We begin with a 66-residue minibinder and its target, subunit 5 of the actin-related protein 2/3 complex from Saccharomycetales.

Here is the target: MSQIDFRRIDVDQYDPDSFISKEDLTPPCKPVSAAEQQQVATEIRGAISRGEAKAALPIALDFAPYGGDDKVKDAHLKSVIEVLSATKSAEIPSVVKALNKEQQDVLIKYLYKAMGSPQGQSQGVGAILLAWYEKTVDITGQGAVVRYMSDRRTV

And here is the starting design: SKEETEEMLDKIDNGLFSAISDIARLIFYLKENGGSLRVIRYLDRAFMKAVKALKYVREAKKEVAQ

Structure prediction before any mutation:
């Protein structure tokens, strides 16, 4: 363990320019309405009740409402968590491998948001999210996580 | 006793789980509010180590339950 004192590094290396205003940080994105998200949420719930949760995941990830307000984004987070919760743990690797790279990057965004959310703080949902996180990163590698850290679009 | 060990392992599990959630929430907050990428990367390192630590605690819980 050769060289690390992160406490001292973190304090001394803040760049004042990294605290620019929220308006300057958010790239322009297509607006997304609550009605659009409600329609997708209905489609997702329908797929889950038919036992087709695996097919709902690409739909949920493709919808990612970067241009939605916070209510739309939080509603869509709930829909994503429903899909993840309805998917069997044993199926997670095959489901992730069937996603394209863009969908995998969106999945990583949702996993971090969900684990920090009130829903992800429950033990049952939290356990599901951790299983998805471990298996997803095993498949995507660290590159997807690095892209998440640098991507200014938020879900 | 086995019961005391299981109780302490559950307490450790809950603490790590809560920390994992707090780190993920802080990363998201910093991304939304223009936080330093360097800070975010250090927090991600902490997150990944906490997830691994939790995995080992859960393996220990399985061994004690046997």
């Amino acid at each position: 363990m050769s060289q690390i004192d992160f406490r001292r590094i973190d304090v001394d290396q803040y760049d004042p320019d990294s605290f620019i205003s929220k308006e300057d940080l958010t790239p322009p994105c297509k607006p997304v309405s609550a009605a659009e998200q409600q329609q997708v949420a209905t489609e997702i719930r329908g797929a889950i009740s038919r036992g087709e949760a695996k097919a709902a995941l690409p739909i949920a990830l493709d919808f990612a409402p970067y241009g939605g307000d916070d209510k739309v984004k939080d509603a869509h987070l709930k829909s994503v968590i429903e899909v993840l919760s309805a998917t069997k743990s044993a199926e997670i690797p095959s489901v992730v491998k069937a996603l394209n790279k863009e969908q995998q990057d969106v999945l990583i965004k949702y996993l971090y948001k969900a684990m920090g959310s009130p829903q992800g703080q429950s033990q049952g949902v939290g356990a599901i999210l951790l299983a998805w996180y471990e298996k997803t990163v095993d498949i995507t590698g660290q590159g997807a996580v690095v892209r998440y850290m640098s991507d200014r679009r938020t879900v | 006793s086995k019961e005391e060990t299981e109780e302490m392992l559950d307490k450790i599990d809950n603490g790590l789980f809560s920390a994992i959630s707090d780190i993920a929430r802080l990363i998201f907050y910093l991304k939304e509010n223009g936080g330093s990428l360097r800070v975010i990367r250090y927090l991600d390192r902490a997150f990944m180590k906490a997830v691994k630590a939790l995995k080992y605690v859960r393996e220990a819980k399985k061994e004690v339950a046997q």

Every structure and effect we discuss is predicted by computer, not measured.

The binder lays two helices against a mostly helical site. On helix 1, F17 and S21 sit by target Q121, A24 rests on M115, and K31 reaches the backbone around Y148. On helix 2, L37, I40 and D44 gather around target M149, while F47 and V51 meet a hydrophobic patch that includes Y112, M115 and L130. Each step edits the current lead, the best design so far, and is compared with it.

## Step 1: F47→V

Binder F47, on helix 2, packs against target Y112, M115 and Y133. The model's output for F47→V is impaired binding. Valine still touches both tyrosines but loses M115, so it probably fills less of this hydrophobic patch than the ring does. We keep F47.

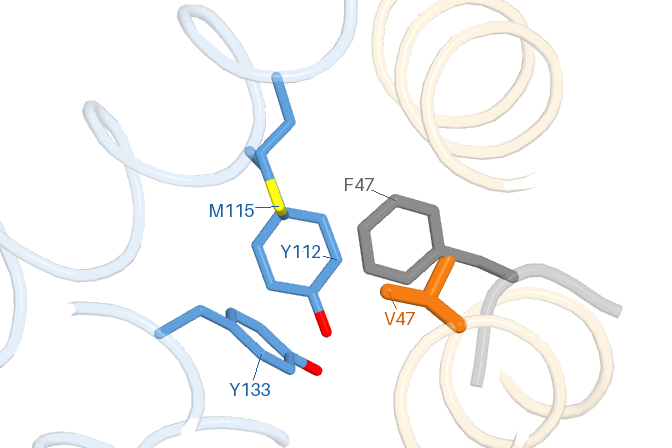
F47→V beside target Y112, M115 and Y133; in the close-ups, the old side chain is gray, the new one orange and the target's residues blue. Dashes in these pictures mark polar contacts in a single prediction; the text goes by what most predictions agree on, which may be fewer bonds.

## Step 2: E32→R + L37→Y

Binder E32, on helix 1, touches target T154 and lies near D70, another negative charge. L37, on helix 2, rests on target M149 and S150. From what the model says, E32→R + L37→Y likely enhances binding. Arginine forms a salt bridge with D70, tyrosine keeps the leucine's partners, and binder K55 now meets target E134. Relieving charge repulsion is a plausible reason, but we can't divide the credit between the edits. Both enter the current lead.

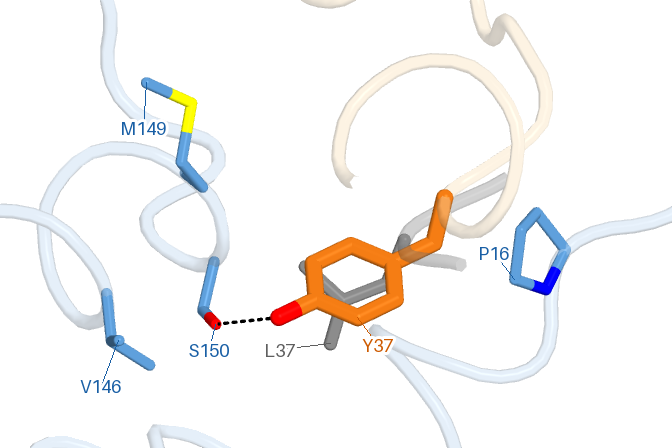
L37→Y with target P16, V146, M149 and S150.

## Step 3: A24→G + L54→Y

Binder A24, on helix 1, sits against target M115, while L54, on helix 2, only grazes L130. The short version for A24→G + L54→Y: much worse predicted binding. The model can't place this binder reliably. Glycine may loosen the helix, or tyrosine may crowd its surroundings, and this step can't tell us which. We keep neither.

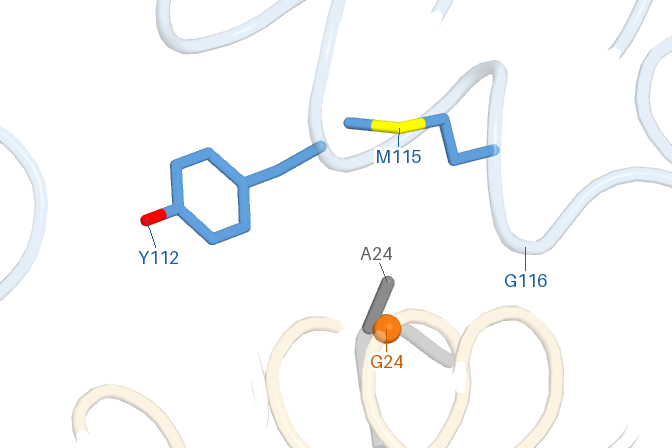
A24→G with target Y112, M115 and G116.

## Step 4: R38→K

Binder R38, on helix 2, has no consistent partner on the target. Now take R38→K and its predicted consequence for complex formation: no real difference. Lysine finds no partner either, as we might expect when one positive residue replaces another outside the interface. R38 stays.

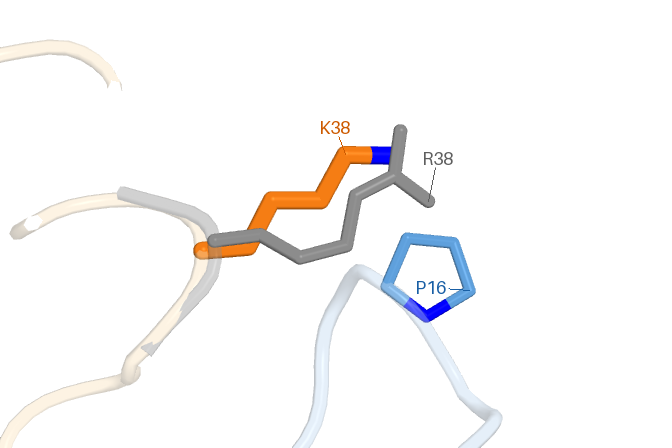
R38→K with target P16.

## Step 5: S21→N

Binder S21, on helix 1, hydrogen-bonds to target Q121 and the backbone of M115. For S21→N, the model reports improved binding. Asparagine keeps the M115 bond, adds one to the backbone of G120 and now packs against Q121. Binder F17 also picks up target S122 and Q123, although R25 loses its bond to the G116 backbone. The longer amide probably bridges backbone groups that serine can't span. N21 joins the current lead.

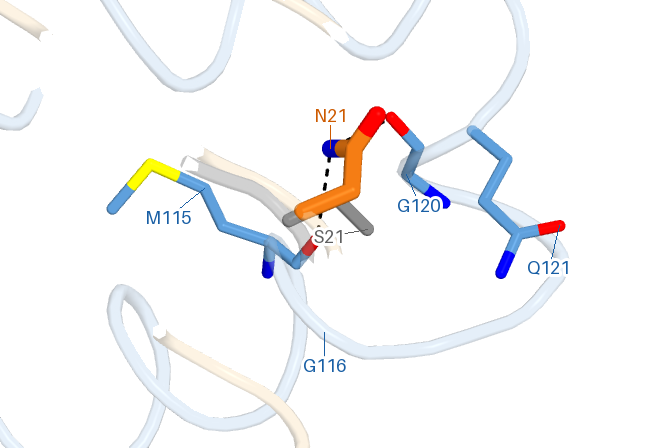
S21→N with target M115, G116, G120 and Q121.

## Step 6: A24→L

We return to binder A24, whose methyl group touches target M115. According to the model, A24→L likely diminishes binding. Leucine reaches Y112 as well as M115, but on helix 2, I40 loses target M149 and M48 loses Q142. The extra bulk may shift how the whole binder sits, so a local contact comes at a cost elsewhere. We keep alanine.

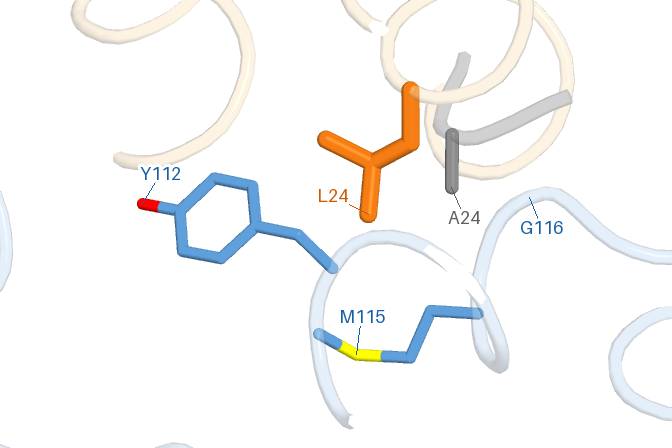
A24→L with target Y112, M115 and G116.

## Step 7: L54→I

Binder L54 sits on the fringe of the interface, just brushing target L130. In short, for L54→I we get little or no predicted change. Isoleucine packs more closely against L130, as does binder I20, but these peripheral contacts seem to add little. L54 stays.

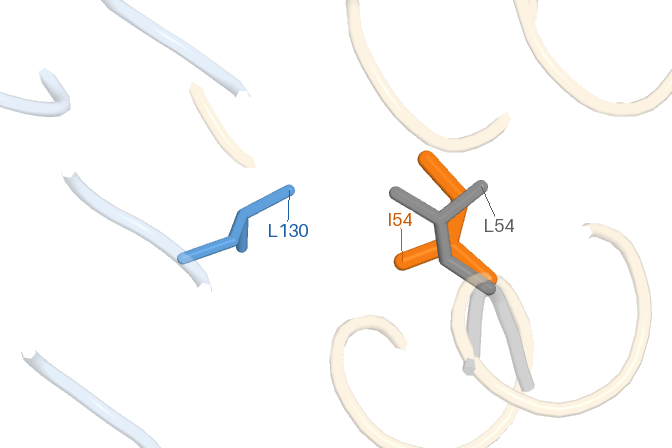
L54→I with target L130.

## Step 8: F28→E

Binder F28, on helix 1, lies against target K113 and T154. The computed consequence of F28→E for complex formation is a gain. Glutamate packs against Y112 and K113 and hydrogen-bonds to Y148. Binder I27 moves from target M149 to Y148, while R32 loses its D70 salt bridge and comes near the positive K113.

This spot, lined by tyrosines and a lysine, probably suits a side chain that can both pack and accept a hydrogen bond. Notice that the design advances even without that salt bridge. We carry E28 forward.

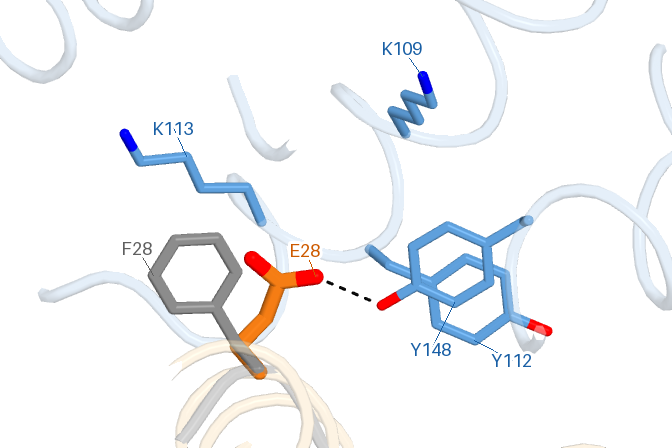
F28→E with target K109, Y112, K113 and Y148, the old binder laid onto the new pose.

## Step 9: K31→D

Binder K31, on helix 1, lies along target Y148 and hydrogen-bonds to the backbones of Y148 and D151. The model's output for K31→D is severely impaired binding, and it finds no dependable arrangement for the complex. Lysine likely donates its bonds to carbonyl oxygens at the end of a target helix. Aspartate is short, can't donate them, and would bring negative charge near D151. We keep K31.

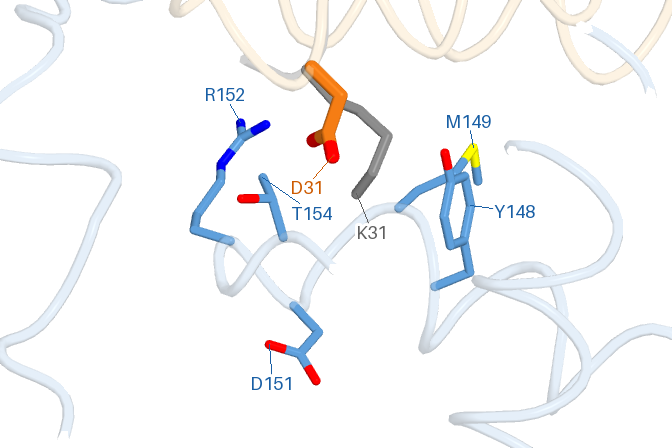
K31→D with target Y148, M149, D151, R152 and T154.

## Step 10: F17→P + D44→E

Binder F17, on helix 1, covers target Q121, S122, Q123, G126 and L130. D44, on helix 2, hydrogen-bonds to target Y112 and touches M149. From what the model says, F17→P + D44→E likely diminishes binding greatly. No trustworthy placement emerges. Proline removes the ring and may distort the helix, while glutamate may overshoot Y112, so either could be responsible. Both are dropped.

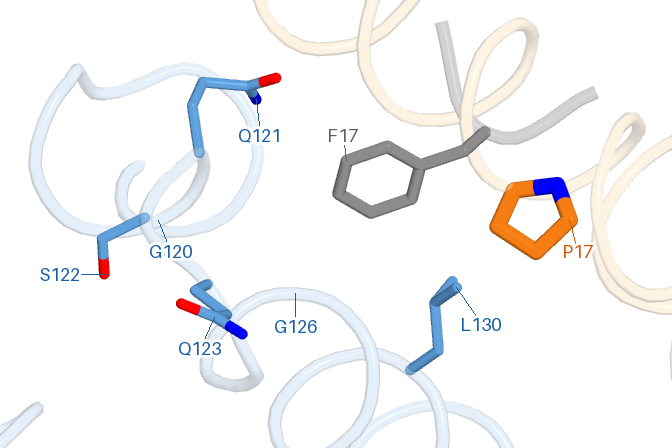
F17→P with target G120, Q121, S122, Q123, G126 and L130.

## Step 11: A24→P

Here again is binder A24, in mid-helix against target M115. The short version for A24→P: likely worse binding. Proline touches Y112 and M115, but along the same helix F17 loses target L130 and E28 loses Y112. Proline lacks the backbone hydrogen a helix needs. Taken with leucine, this suggests a snug position that is sensitive to both shape and bulk. A24 remains.

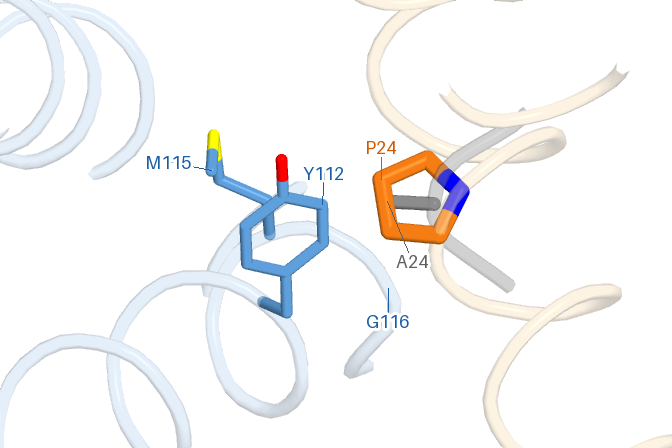
A24→P with target Y112, M115 and G116.

## Step 12: F17→H

The ring of binder F17 stretches from target Q121 across G126 to L130. F17→H has this predicted consequence for complex formation: a loss. Histidine hydrogen-bonds to the G120 backbone and still touches Q121, but gives up the rest of that surface. The new bond apparently can't repay the lost packing. We keep F17.

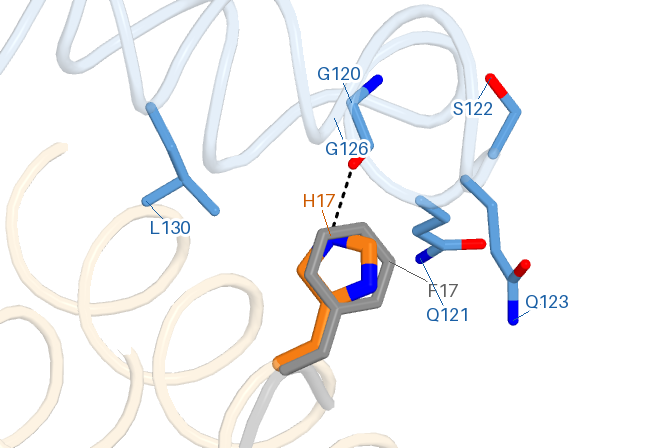
F17→H with target G120, Q121, S122, Q123, G126 and L130.

## Step 13: F17→R

We stay with binder F17 and its broad contact between target Q121 and L130. For F17→R, the model reports impaired binding. Arginine makes a hydrogen bond to the Q121 backbone but keeps none of the ring's packing, and binder R58 loses its bond to target Q123. A flexible, charged chain seems a poor cover for this surface. F17 stays.

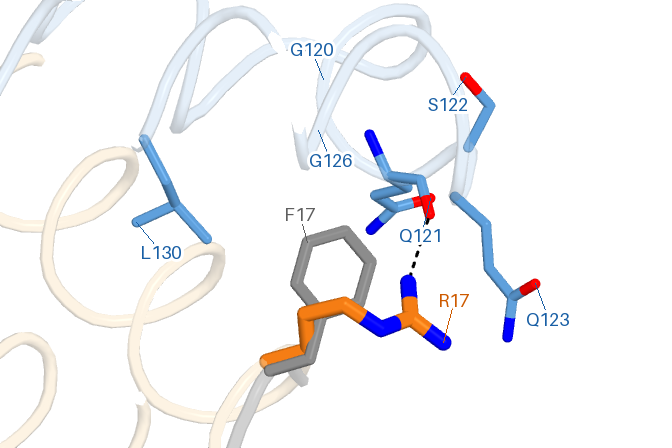
F17→R with target G120, Q121, S122, Q123, G126 and L130.

## Step 14: K31→M

Binder K31 both packs on target Y148 and bonds to the backbones of Y148 and D151. As the model has it, K31→M likely diminishes binding. Methionine packs against Y148 and M149 but makes neither hydrogen bond. Binder Y37 loses target S150, and R32 regains its salt bridge with D70. Since methionine has similar reach, and aspartate also fares worse, the charged amino tip probably matters. We keep lysine.

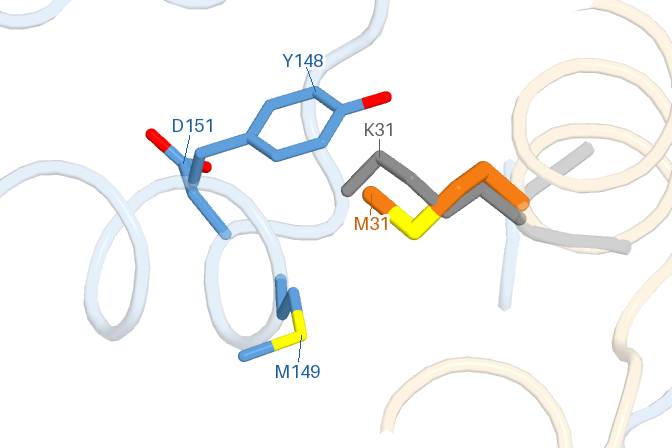
K31→M with target Y148, M149 and D151.

## Step 15: R25→N

Binder R25, on helix 1, rests against target G116. In brief, R25→N likely brings no change in binding. Asparagine keeps that contact and adds a hydrogen bond to the G116 backbone, while binder I20 meets target L130. These contacts don't explain why there is no gain. R25 stays.

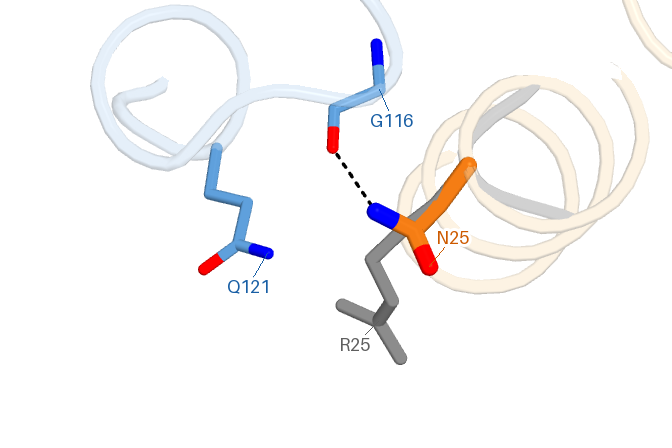
R25→N with target G116 and Q121.

## Step 16: F17→M + I40→M

Binder F17 spans the target from Q121 to L130, and I40, on helix 2, packs against target M149. The modelled consequence of F17→M + I40→M for complex formation is a large loss. M17 only skims G120, G126 and L130, M40 hardly reaches M149, and binder R58 loses its bond to Q123. Flexible methionines may pack less firmly than the residues they replace, though we can't apportion the loss. Neither is kept.

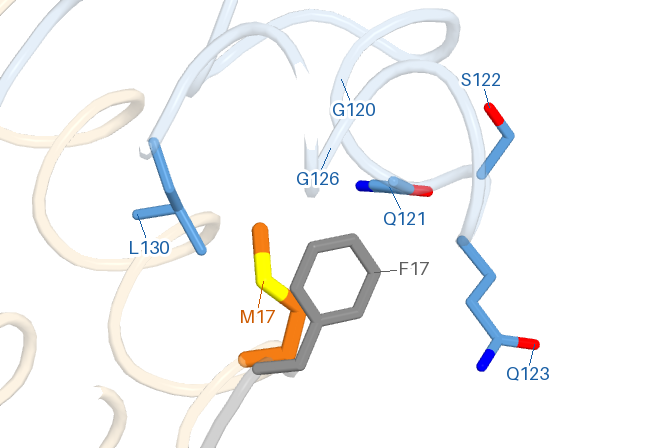
F17→M with target G120, Q121, S122, Q123, G126 and L130.

## What the target asks of a binder

The best design overall carries S21→N + F28→E + E32→R + L37→Y. It is predicted to bind far better than the start, and the model is confident of its interface.

Here is its sequence: SKEETEEMLDKIDNGLFSAINDIARLIEYLKRNGGSYRVIRYLDRAFMKAVKALKYVREAKKEVAQ

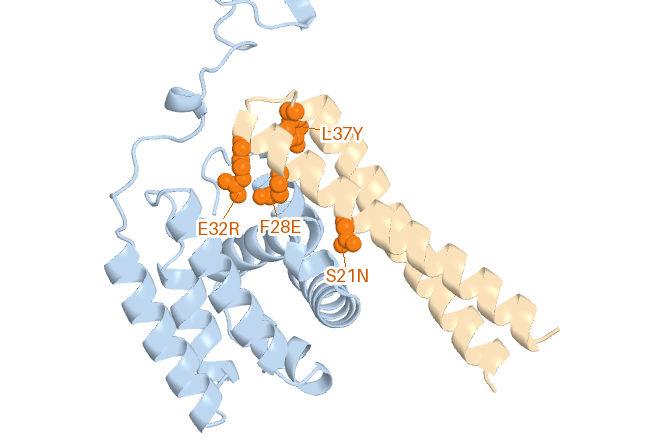
The whole final complex, with the target pale blue, the binder pale orange and the side chains that differ from the start as orange spheres.

So what do the predictions favor? They favor phenylalanine at binder position 17, covering the target from Q121 to L130, and at 47, against Y112, M115 and Y133. Between those rings, they prefer a small alanine at 24, next to target M115.

They also favor well-placed polar groups on the binder: asparagine at 21 for the backbones of M115 and G120, glutamate at 28 for Y148, and lysine at 31 for the backbones of Y148 and D151. Binder R32 and Y37 are supported only as a pair. I40 and D44 sit on target M149, with D44 also bonding to Y112, but neither is tested alone. Positions 25, 38 and 54 tolerate the single edits tried there, without benefit.

The predictions argue against polar replacements at 17, shrinking 47, bulk or proline at 24, and removing the positive tip at 31. And a new contact alone is no guarantee of a better prediction, because what the edit displaces may matter more.